User: The target is a PPOX class F420-dependent oxidoreductase from a Chloroflexota bacterium, possibly just one domain of it.

Target sequence: MQWHLLLLVFALLLSPSNLNGFDEPTPLEETMTGSHTPCAIRGKSQVIGRMTPFGIILDAEAVIVSWSRSTPMTTFPESHRDLLKAEVAMLATIGQDGYPQVTALWFLFDEDATLKLSLNSTRQKVKNLQAHPECTFFILDTANPYRTLEVRARAEIMPDADYAFAKKLGAKYGGADLSTNDRPGETRVVISLQPIKVNTWG

Starting nanobody sequence: QVQLVESGGGLVRPGGSLRLSCAASGSILSFIAIGWYRQAPGKQRELVARITALGGTDYADSVKGRFTISRDNAKNAVYLQMNSLKPEDTAVYYCNAEPPEDSRDTYWGQGTQVTVSS

Backbone model:
């Protein structure tokens, strides 16, 4: 019984791909040249005032500061973008005991070029990401397992109280209704993966 | 809680056919995959066939060409058509469903007996 599950997980984990862990983070914000490091978040501003690195808004009225997170499509090399259409991926999170927890799950590469997950908020992966948002997302090509995509990322967790994202993800899977997996009183979150480094092989 | 109920097992002669059904109490679209496993006496449970939400299939080598897995989303059911049955196919057959958030927290039915003998 548990054997076949372990074999499936081991097959996913036994990729001979080189998983380089020491790549440096992508620099933040080019568009925020007047504001800065280190706490700056990538964003856009409308030019009717000035921005500061701390996001100071004053009421005013004349300054609109808009912070958005988006992932340029060039972050994912064209040679491996087809893998973003895969049925499942593996996600590694940092466990409470310091060891990675790695399991397969559903995902969506959404229209804003961001990798997103739908999870019940009671899952261990959600607890791991709340404590340590650093994670690794991984896909291999099952027809050529030396061809791989690894995304080192930082997770952002938002409520999905009306299940709007869960329905969008479900459309990838034939209209699946993820709410049927939730007990009364449980909540669901959307997790957006902000890439720090993307590594490809093959 | 999702419940899986298997049916369609029975006694059949070698060379015969059976069709197993796995009925889910909820939507089968909500799982990464649903599959059939079997366990013969004294043996470990083994994968027989598995179908994903998008229709991808996997088969054990021992059943390829003889067994076909299929799904009916409107009936929330998964079927295993078993043709050219052999005595070594004798086992309890279990339905299994893999949830989308963690493939390790699977759901099992109670099983249905298939016996192939003269």
């Amino acid at each position: 019984m548990q054997w076949h599950l372990l074999l499936l997980v081991f097959a996913l984990l036994l990729s001979p791909s080189n998983l380089n862990g020491f790549d440096e983070p992508t620099p933040l914000e080019e568009t925020m040249t007047g504001s800065h490091t280190p706490c700056a978040i990538r964003g856009k501003s409308q030019v009717i005032g000035r921005m500061t690195p701390f996001g100071i808004i004053l009421d005013a009225e004349a300054v609109i500061v808009s912070w958005s997170r988006s992932t340029p499509m060039t972050t994912f090399p064209e040679s491996h973008r087809d893998l973003l259409k895969a049925e499942v991926a593996m996600l590694a999170t940092i466990g409470q005991d310091g060891y990675p927890q790695v399991t397969a799950l559903w995902f969506l590469f959404d229209e804003d070029a961001t990798l997103k997950l739908s999870l019940n908020s009671t899952r261990q992966k959600v607890k791991n990401l709340q404590a340590h948002p650093e994670c690794t997302f991984f896909i291999l090509d099952t027809a050529n397992p030396y061809r791989t995509l690894e995304v080192r990322a930082r997770a952002e967790i938002m409520p999905d109280a009306d299940y709007a994202f869960a329905k969008k993800l479900g459309a990838k899977y034939g209209g699946a209704d993820l709410s049927t997996n939730d007990r009364p009183g449980e909540t669901r979150v959307v997790i957006s993966l902000q890439p720090i480094k993307v590594n490809t092989w093959g | 809680q999702v419940q899986l109920v298997e049916s369609g097992g029975g006694l059949v002669r070698p060379g015969g056919s059976l069709r197993l059904s796995c009925a889910a109490s909820g939507s089968i679209l909500s799982f990464i995959a649903i599959g059939w496993y079997r366990q013969a006496p004294g043996k470990q449970r083994e994968l027989v066939a598995r179908i994903t939400a998008l229709g991808g299939t996997d088969y054990a080598d021992s059943v390829k060409g003889r067994f076909t897995i299929s799904r009916d989303n409107a009936k929330n059911a998964v079927y295993l058509q078993m043709n050219s049955l052999k005595p070594e196919d004798t086992a309890v057959y279990y339905c299994n469903a893999e949830p989308p958030e963690d493939s390790r927290d699977t759901y099992w039915g109670q099983g249905t007996q298939v016996t192939v003998s003269s």

Where is the site?

Model: It spans the target's strands around Thr103 and Leu119, helices around Lys125 and Asn181, and loops carrying Glu87, Trp106 and Arg123. Numbering is sequential along each chain, not by an antibody scheme. All structures and binding effects here are computed, not measured.

User: The first step changes the binder's Glu101→Asp in CDR3. Glu101 touches the target's Leu119 and forms salt bridges with Arg123 and Arg188, near the like-charged Asp182. True or false: predicted binding changes very little.

Model: True, so the starting design remains the current lead. The shorter acid keeps the salt bridges and avoids Asp182 but loses Leu119, possibly an even trade.

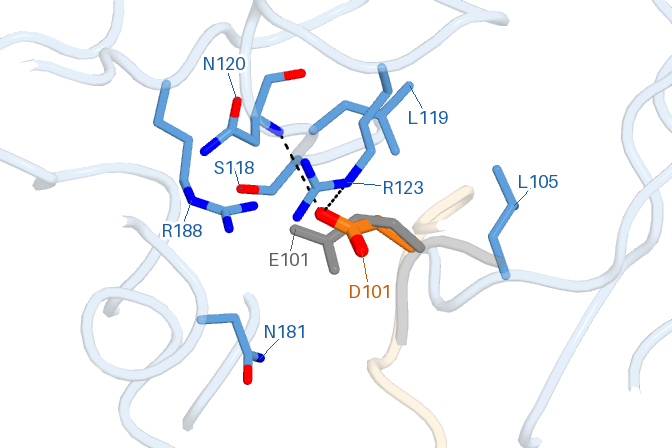
Glu101→Asp near the target's Arg123 and Arg188, with the old side chain gray, the new one orange and target residues blue. Throughout, dashed lines are the polar contacts of just the one model drawn; only those that persist from model to model count as bonds in the text.

User: Take Ile32→Tyr, Thr52→Ser and Ser103→Asn together. Ile32 rests against the target's Val88, Leu105 and Trp106, Thr52 hydrogen-bonds to Glu87, and Ser103 grazes Ala104. Is this variant predicted to bind better?

Model: No, worse. No reliable binding arrangement emerges. Tyrosine may crowd the hydrophobic patch, but this step cannot separate the changes.

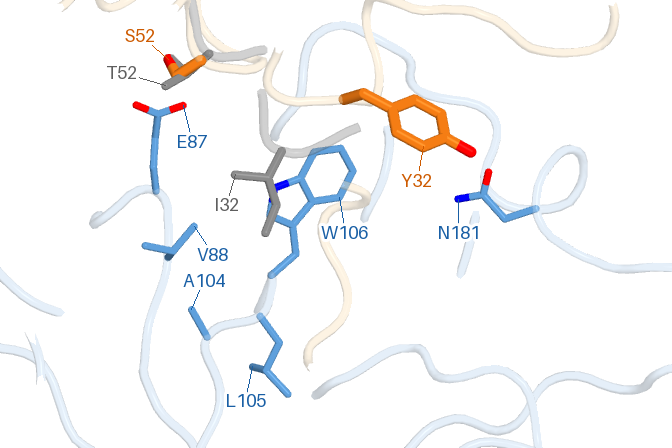
Ile32→Tyr and Thr52→Ser, laid onto the earlier pose near the target's Glu87, Val88 and Trp106.

User: Would I regret ordering Ser30→Asn, Ala33→Gly and Glu101→Asp together? In CDR1, Ser30 hydrogen-bonds to the target's Asp177, Thr180 and Asn181, while Ala33 has no lasting contact. Glu101 pairs with the arginines.

Model: No, predicted binding improves, and this becomes the current lead. Asn30 adds a side-chain hydrogen bond to the target's Asn181. Asp101 keeps the salt bridges and gains hydrogen bonds involving Asn120 and Lys125, while Gly33 makes no steady contact. The richer polar network may explain the gain, but no single change can take credit.

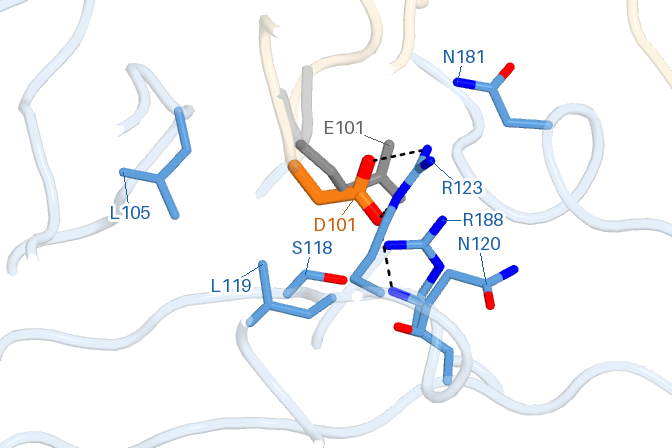
Glu101→Asp beside the target's Asn120, Arg123 and Arg188.

User: Does Ile32→Trp lose or gain affinity against the current lead? Ile32 sits on the target's Val88, Leu105 and Trp106.

Model: It loses a great deal of predicted affinity, and its placement becomes uncertain. The large indole probably cannot fit where a compact aliphatic side chain does.

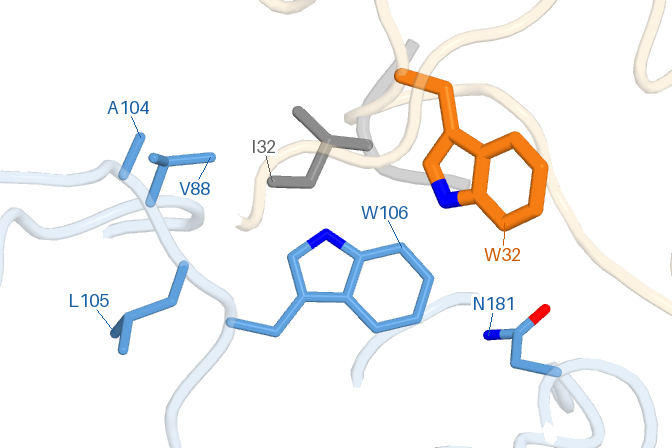
Ile32→Trp with the target's Val88, Leu105 and Trp106.

User: My budget covers only improvements. Does Arg104→His qualify? This CDR3 arginine touches the target's Gln101 and Thr103.

Model: It doesn't; predicted binding is flat, so Arg104 stays. Histidine keeps only the Thr103 contact, suggesting that the arginine's reach and charge matter little.

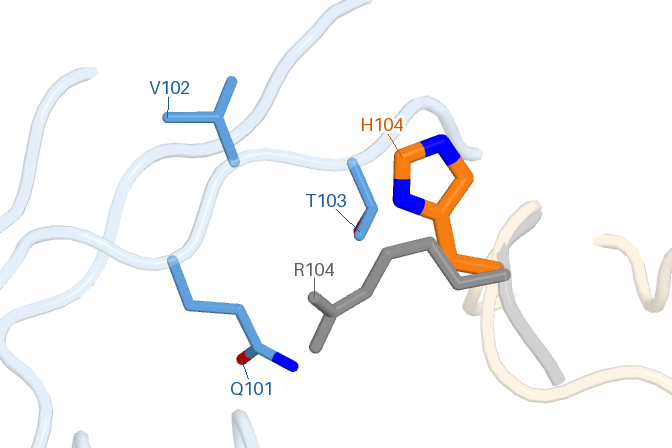
Arg104→His beside the target's Gln101 and Thr103.

User: Asp101 forms salt bridges with the target's Arg123 and Arg188. True or false: Asp101→Asn barely alters predicted binding.

Model: False; it deteriorates sharply, with no dependable pose. Asparagine is nearly the same size but neutral, so the negative charge probably anchors CDR3 against those arginines.

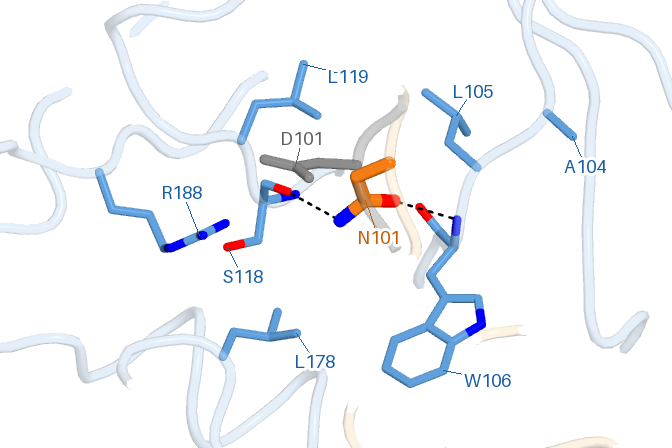
Asp101→Asn with the target's Leu119 and Arg188.

User: Gly26 in CDR1 has no stable contact with the target. Is Gly26→Ile predicted to be the better binder?

Model: Yes, and it joins the current lead. Isoleucine lies against the target's Thr180 and Asn181, probably extending the interface over helix surface that glycine cannot reach.

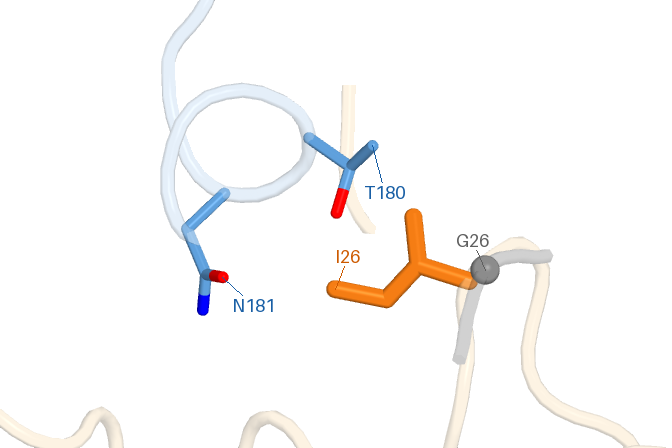
Gly26→Ile beside the target's Thr180 and Asn181.

User: Pro99 in CDR3 leans on the target's Arg123. Is Pro99→Asp something I'd regret ordering?

Model: No, predicted binding improves, so the current lead takes it too. Asp99 forms a salt bridge with the target's Arg123 and a hydrogen bond to Asn181. An acid seems to complement this positive patch better than a nonpolar ring.

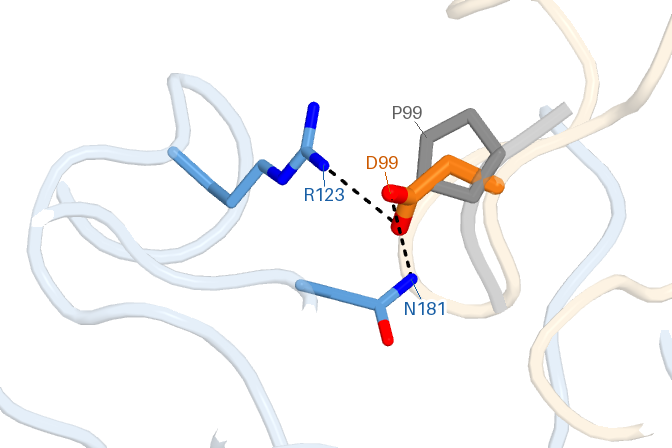
Pro99→Asp with the target's Arg123 and Asn181.

User: Its neighbor Pro100 touches the target's Trp106 and Leu178 and shares a backbone hydrogen bond with Trp106. Does Pro100→Asn gain or lose affinity?

Model: It is predicted to lose heavily. The Trp106 contacts survive, but Leu178 is lost, and the binder's Ile26 leaves the helix. Proline probably provides both a nonpolar surface and a rigidity that holds the loop in shape.

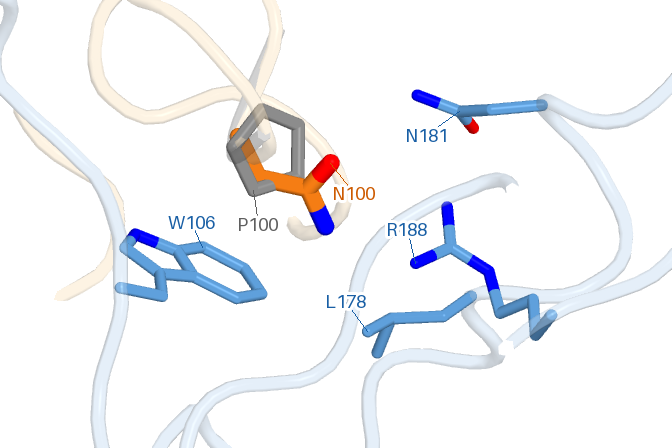
Pro100→Asn near the target's Trp106 and Leu178.

User: Does Asp99→Gly earn a place in my budget? Asp99 engages the target's Arg123 and Asn181.

Model: It doesn't; predicted binding goes down. Glycine holds neither partner, and the binder's Asp101 loses its hydrogen bond to the target's Lys125. Losing the charge and loosening the loop may both contribute.

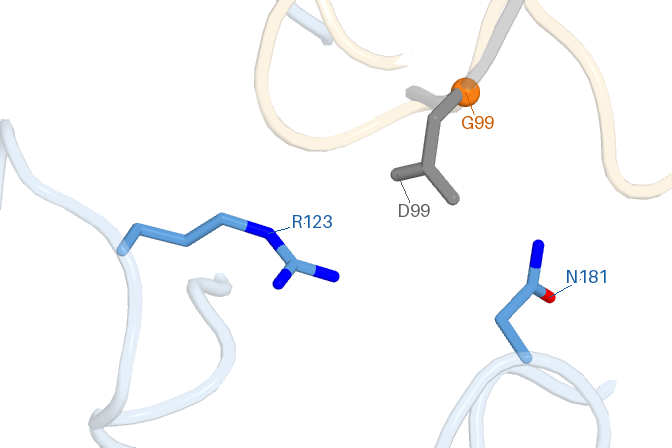
Asp99→Gly with the target's Arg123 and Asn181.

User: Phe31 in CDR1 only brushes the target's Trp106 and Asn181. True or false: Phe31→Leu leaves predicted binding much the same.

Model: False; it deteriorates. Leucine only skims Trp106, and the binder's Ile26 loses the target's Asn181, though other contacts appear. These shifts don't clearly explain the loss; the ring may support CDR1's shape.

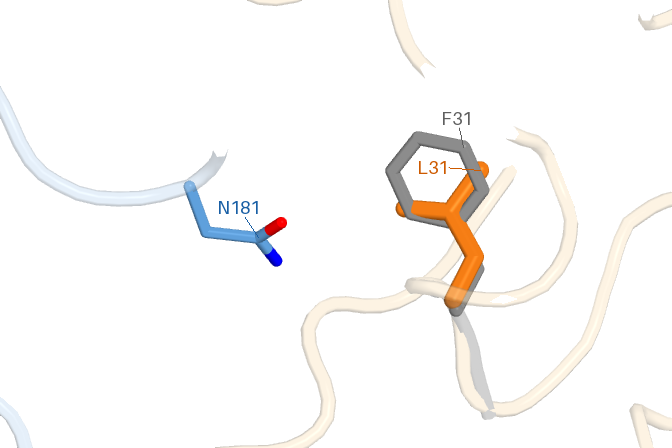
Phe31→Leu near the target's Asn181.

User: Consider Leu29→Phe, Leu54→Thr and Asp102→Glu. Leu29 grazes the target around Tyr173, Leu54 in CDR2 contacts Glu87 and Tyr173, and Asp102 touches Thr103 and pairs with Lys125. Is this predicted to bind better?

Model: No, far worse. Phe29 stays peripheral, Thr54 hydrogen-bonds to the target's Glu87 but loses Tyr173, and Glu102 keeps its salt bridge while adding a hydrogen bond to Thr103. The binder's Asp101 also ends up near the target's Asp182. Lost packing or charge repulsion could be responsible, but no change is isolated.

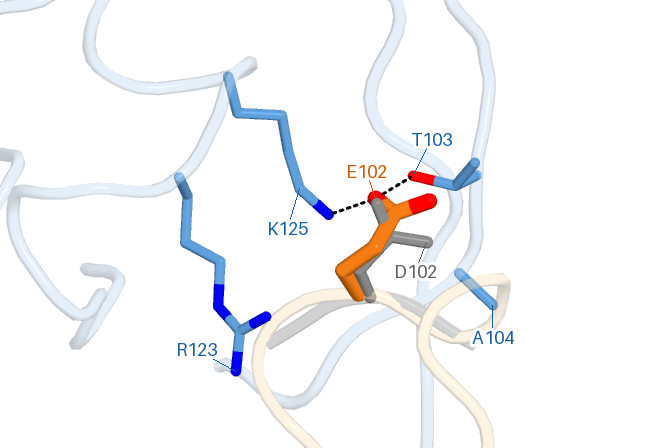
Asp102→Glu beside the target's Thr103 and Lys125.

User: Would I regret Ile32→Leu, Asp99→Asn and Asp101→Glu together? Ile32 now touches the target's Val88 and Trp106, and both aspartates pair with Arg123.

Model: Probably; predicted binding gets worse. Leu32 trades the target's Trp106 for Leu105, Asn99 offers Arg123 a hydrogen bond instead of a salt bridge, and Glu101 approaches Asp182. Poorer charge matching is plausible, though the individual effects are unresolved.

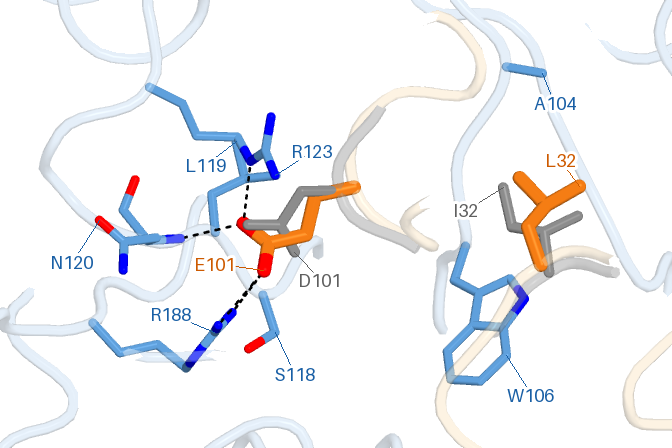
Asp101→Glu and Ile32→Leu with the target's Trp106, Arg123 and Arg188.

User: Do Leu54→Val, Pro100→Thr and Asp101→Ser together gain or lose affinity? Leu54 meets the target's Glu87 and Tyr173, Pro100 meets Trp106 and Leu178, and Asp101 holds the arginines.

Model: The predicted loss is large, and the binder has no convincing placement. That fits the earlier losses from replacing Pro100 or neutralizing Asp101, and leaves Val54's effect unknown.

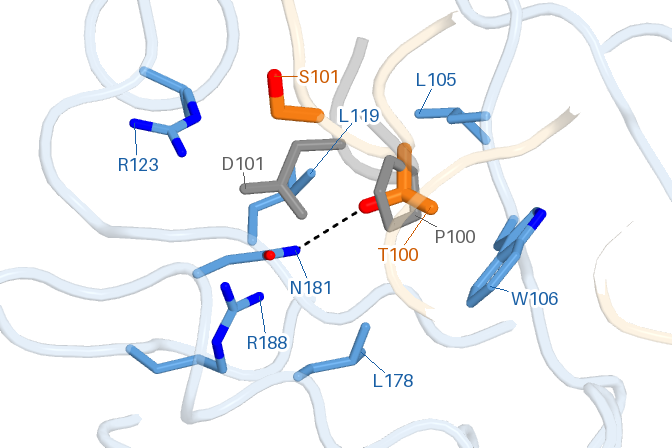
Asp101→Ser and Pro100→Thr with the target's Trp106, Leu178 and Arg188.

User: Does Asp101→Glu alone qualify as an improvement? Besides the arginines, Asp101 contacts the target's Leu119, Asn120 and Lys125.

Model: It doesn't; predicted binding goes down. Glutamate keeps those contacts but sits near the target's Asp182, and the binder's Ile26 loses Thr180 and Asn181. The two acids were comparable in the starting design, so the extra length seems costly only in this context, perhaps by disturbing the newer CDR1 contacts.

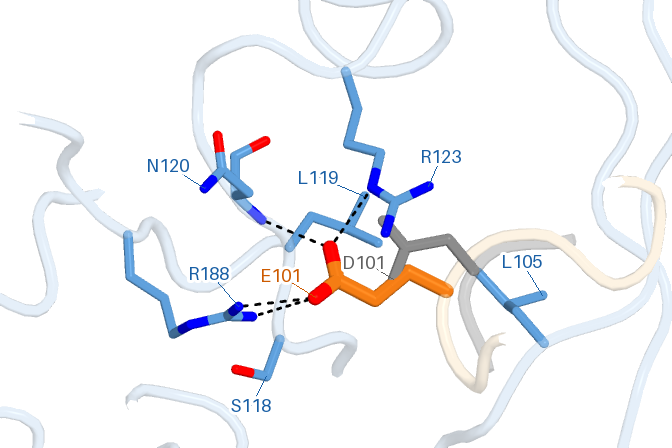
Asp101→Glu near the target's Arg123 and Arg188, with the old binder laid onto the new pose.

User: True or false: Ile32→Tyr alone, at the target's Val88 and Trp106, changes predicted binding very little.

Model: False; it deteriorates greatly. Tyrosine keeps those neighbors and reaches the target's Gln2 and Glu87, but the binder's Leu54 loses its hydrogen bond to Glu87 and Pro100 loses Leu178. As with tryptophan, bulk probably disrupts the surrounding fit.

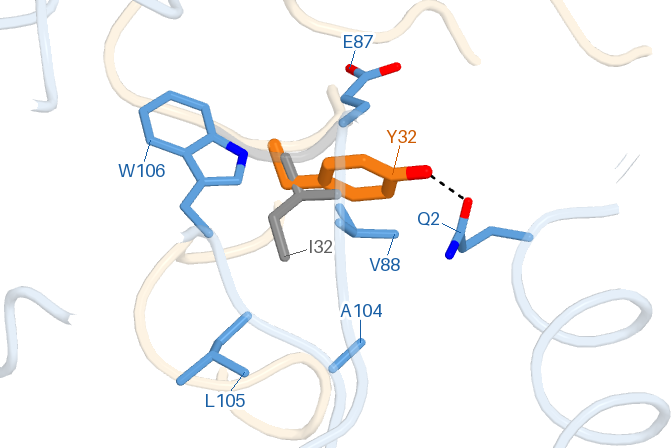
Ile32→Tyr among the target's Gln2, Glu87, Val88 and Trp106.

User: Leu29 in CDR1 lightly touches the target's Trp106, Tyr173, Gly174 and Ala176. Is Leu29→Tyr predicted to bind better?

Model: No, comparably, so Leu29 stays. Tyrosine skims the same residues, suggesting that this edge position has room for a ring but gains little from it.

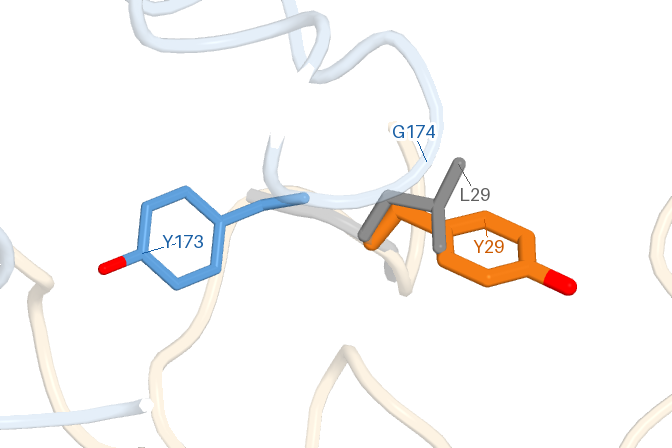
Leu29→Tyr near the target's Tyr173 and Gly174, with the old binder laid onto the new pose.

User: Which design comes out best overall?

Model: The one carrying Gly26→Ile, Ser30→Asn, Ala33→Gly, Pro99→Asp and Glu101→Asp. It is predicted to bind far better than the start, with a confidently modelled interface.

Final sequence: QVQLVESGGGLVRPGGSLRLSCAASISILNFIGIGWYRQAPGKQRELVARITALGGTDYADSVKGRFTISRDNAKNAVYLQMNSLKPEDTAVYYCNAEDPDDSRDTYWGQGTQVTVSS

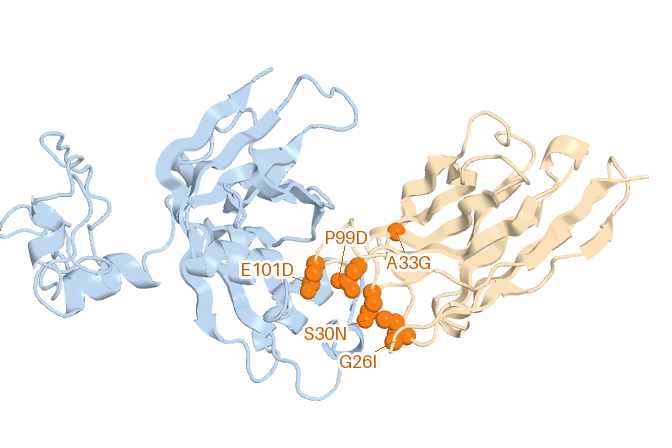
The final complex, with the target pale blue, the binder pale orange and side chains that differ from the start as orange spheres.

User: What does this target want from a binder?

Model: The predictions favor an acidic CDR3 facing the target's Arg123, Arg188 and Lys125. On the binder, that means aspartate at 99 and 101, alongside the existing Asp102, with Pro100 against the target's Trp106 and Leu178.

In CDR1, they favor Ile26 and the hydrogen-bonding Asn30 against the target's Thr180 and Asn181, an aromatic Phe31, and a compact Ile32 on the target's Val88 and Trp106. The binder's Thr52 and Leu54 cover the target's Glu87, though neither is tested alone. Binder positions 29 and 104 appear more tolerant.

The predictions argue against aromatics at binder position 32, replacing Pro100, removing the charge at 99 or 101, and lengthening Asp101 once the surrounding contacts are in place.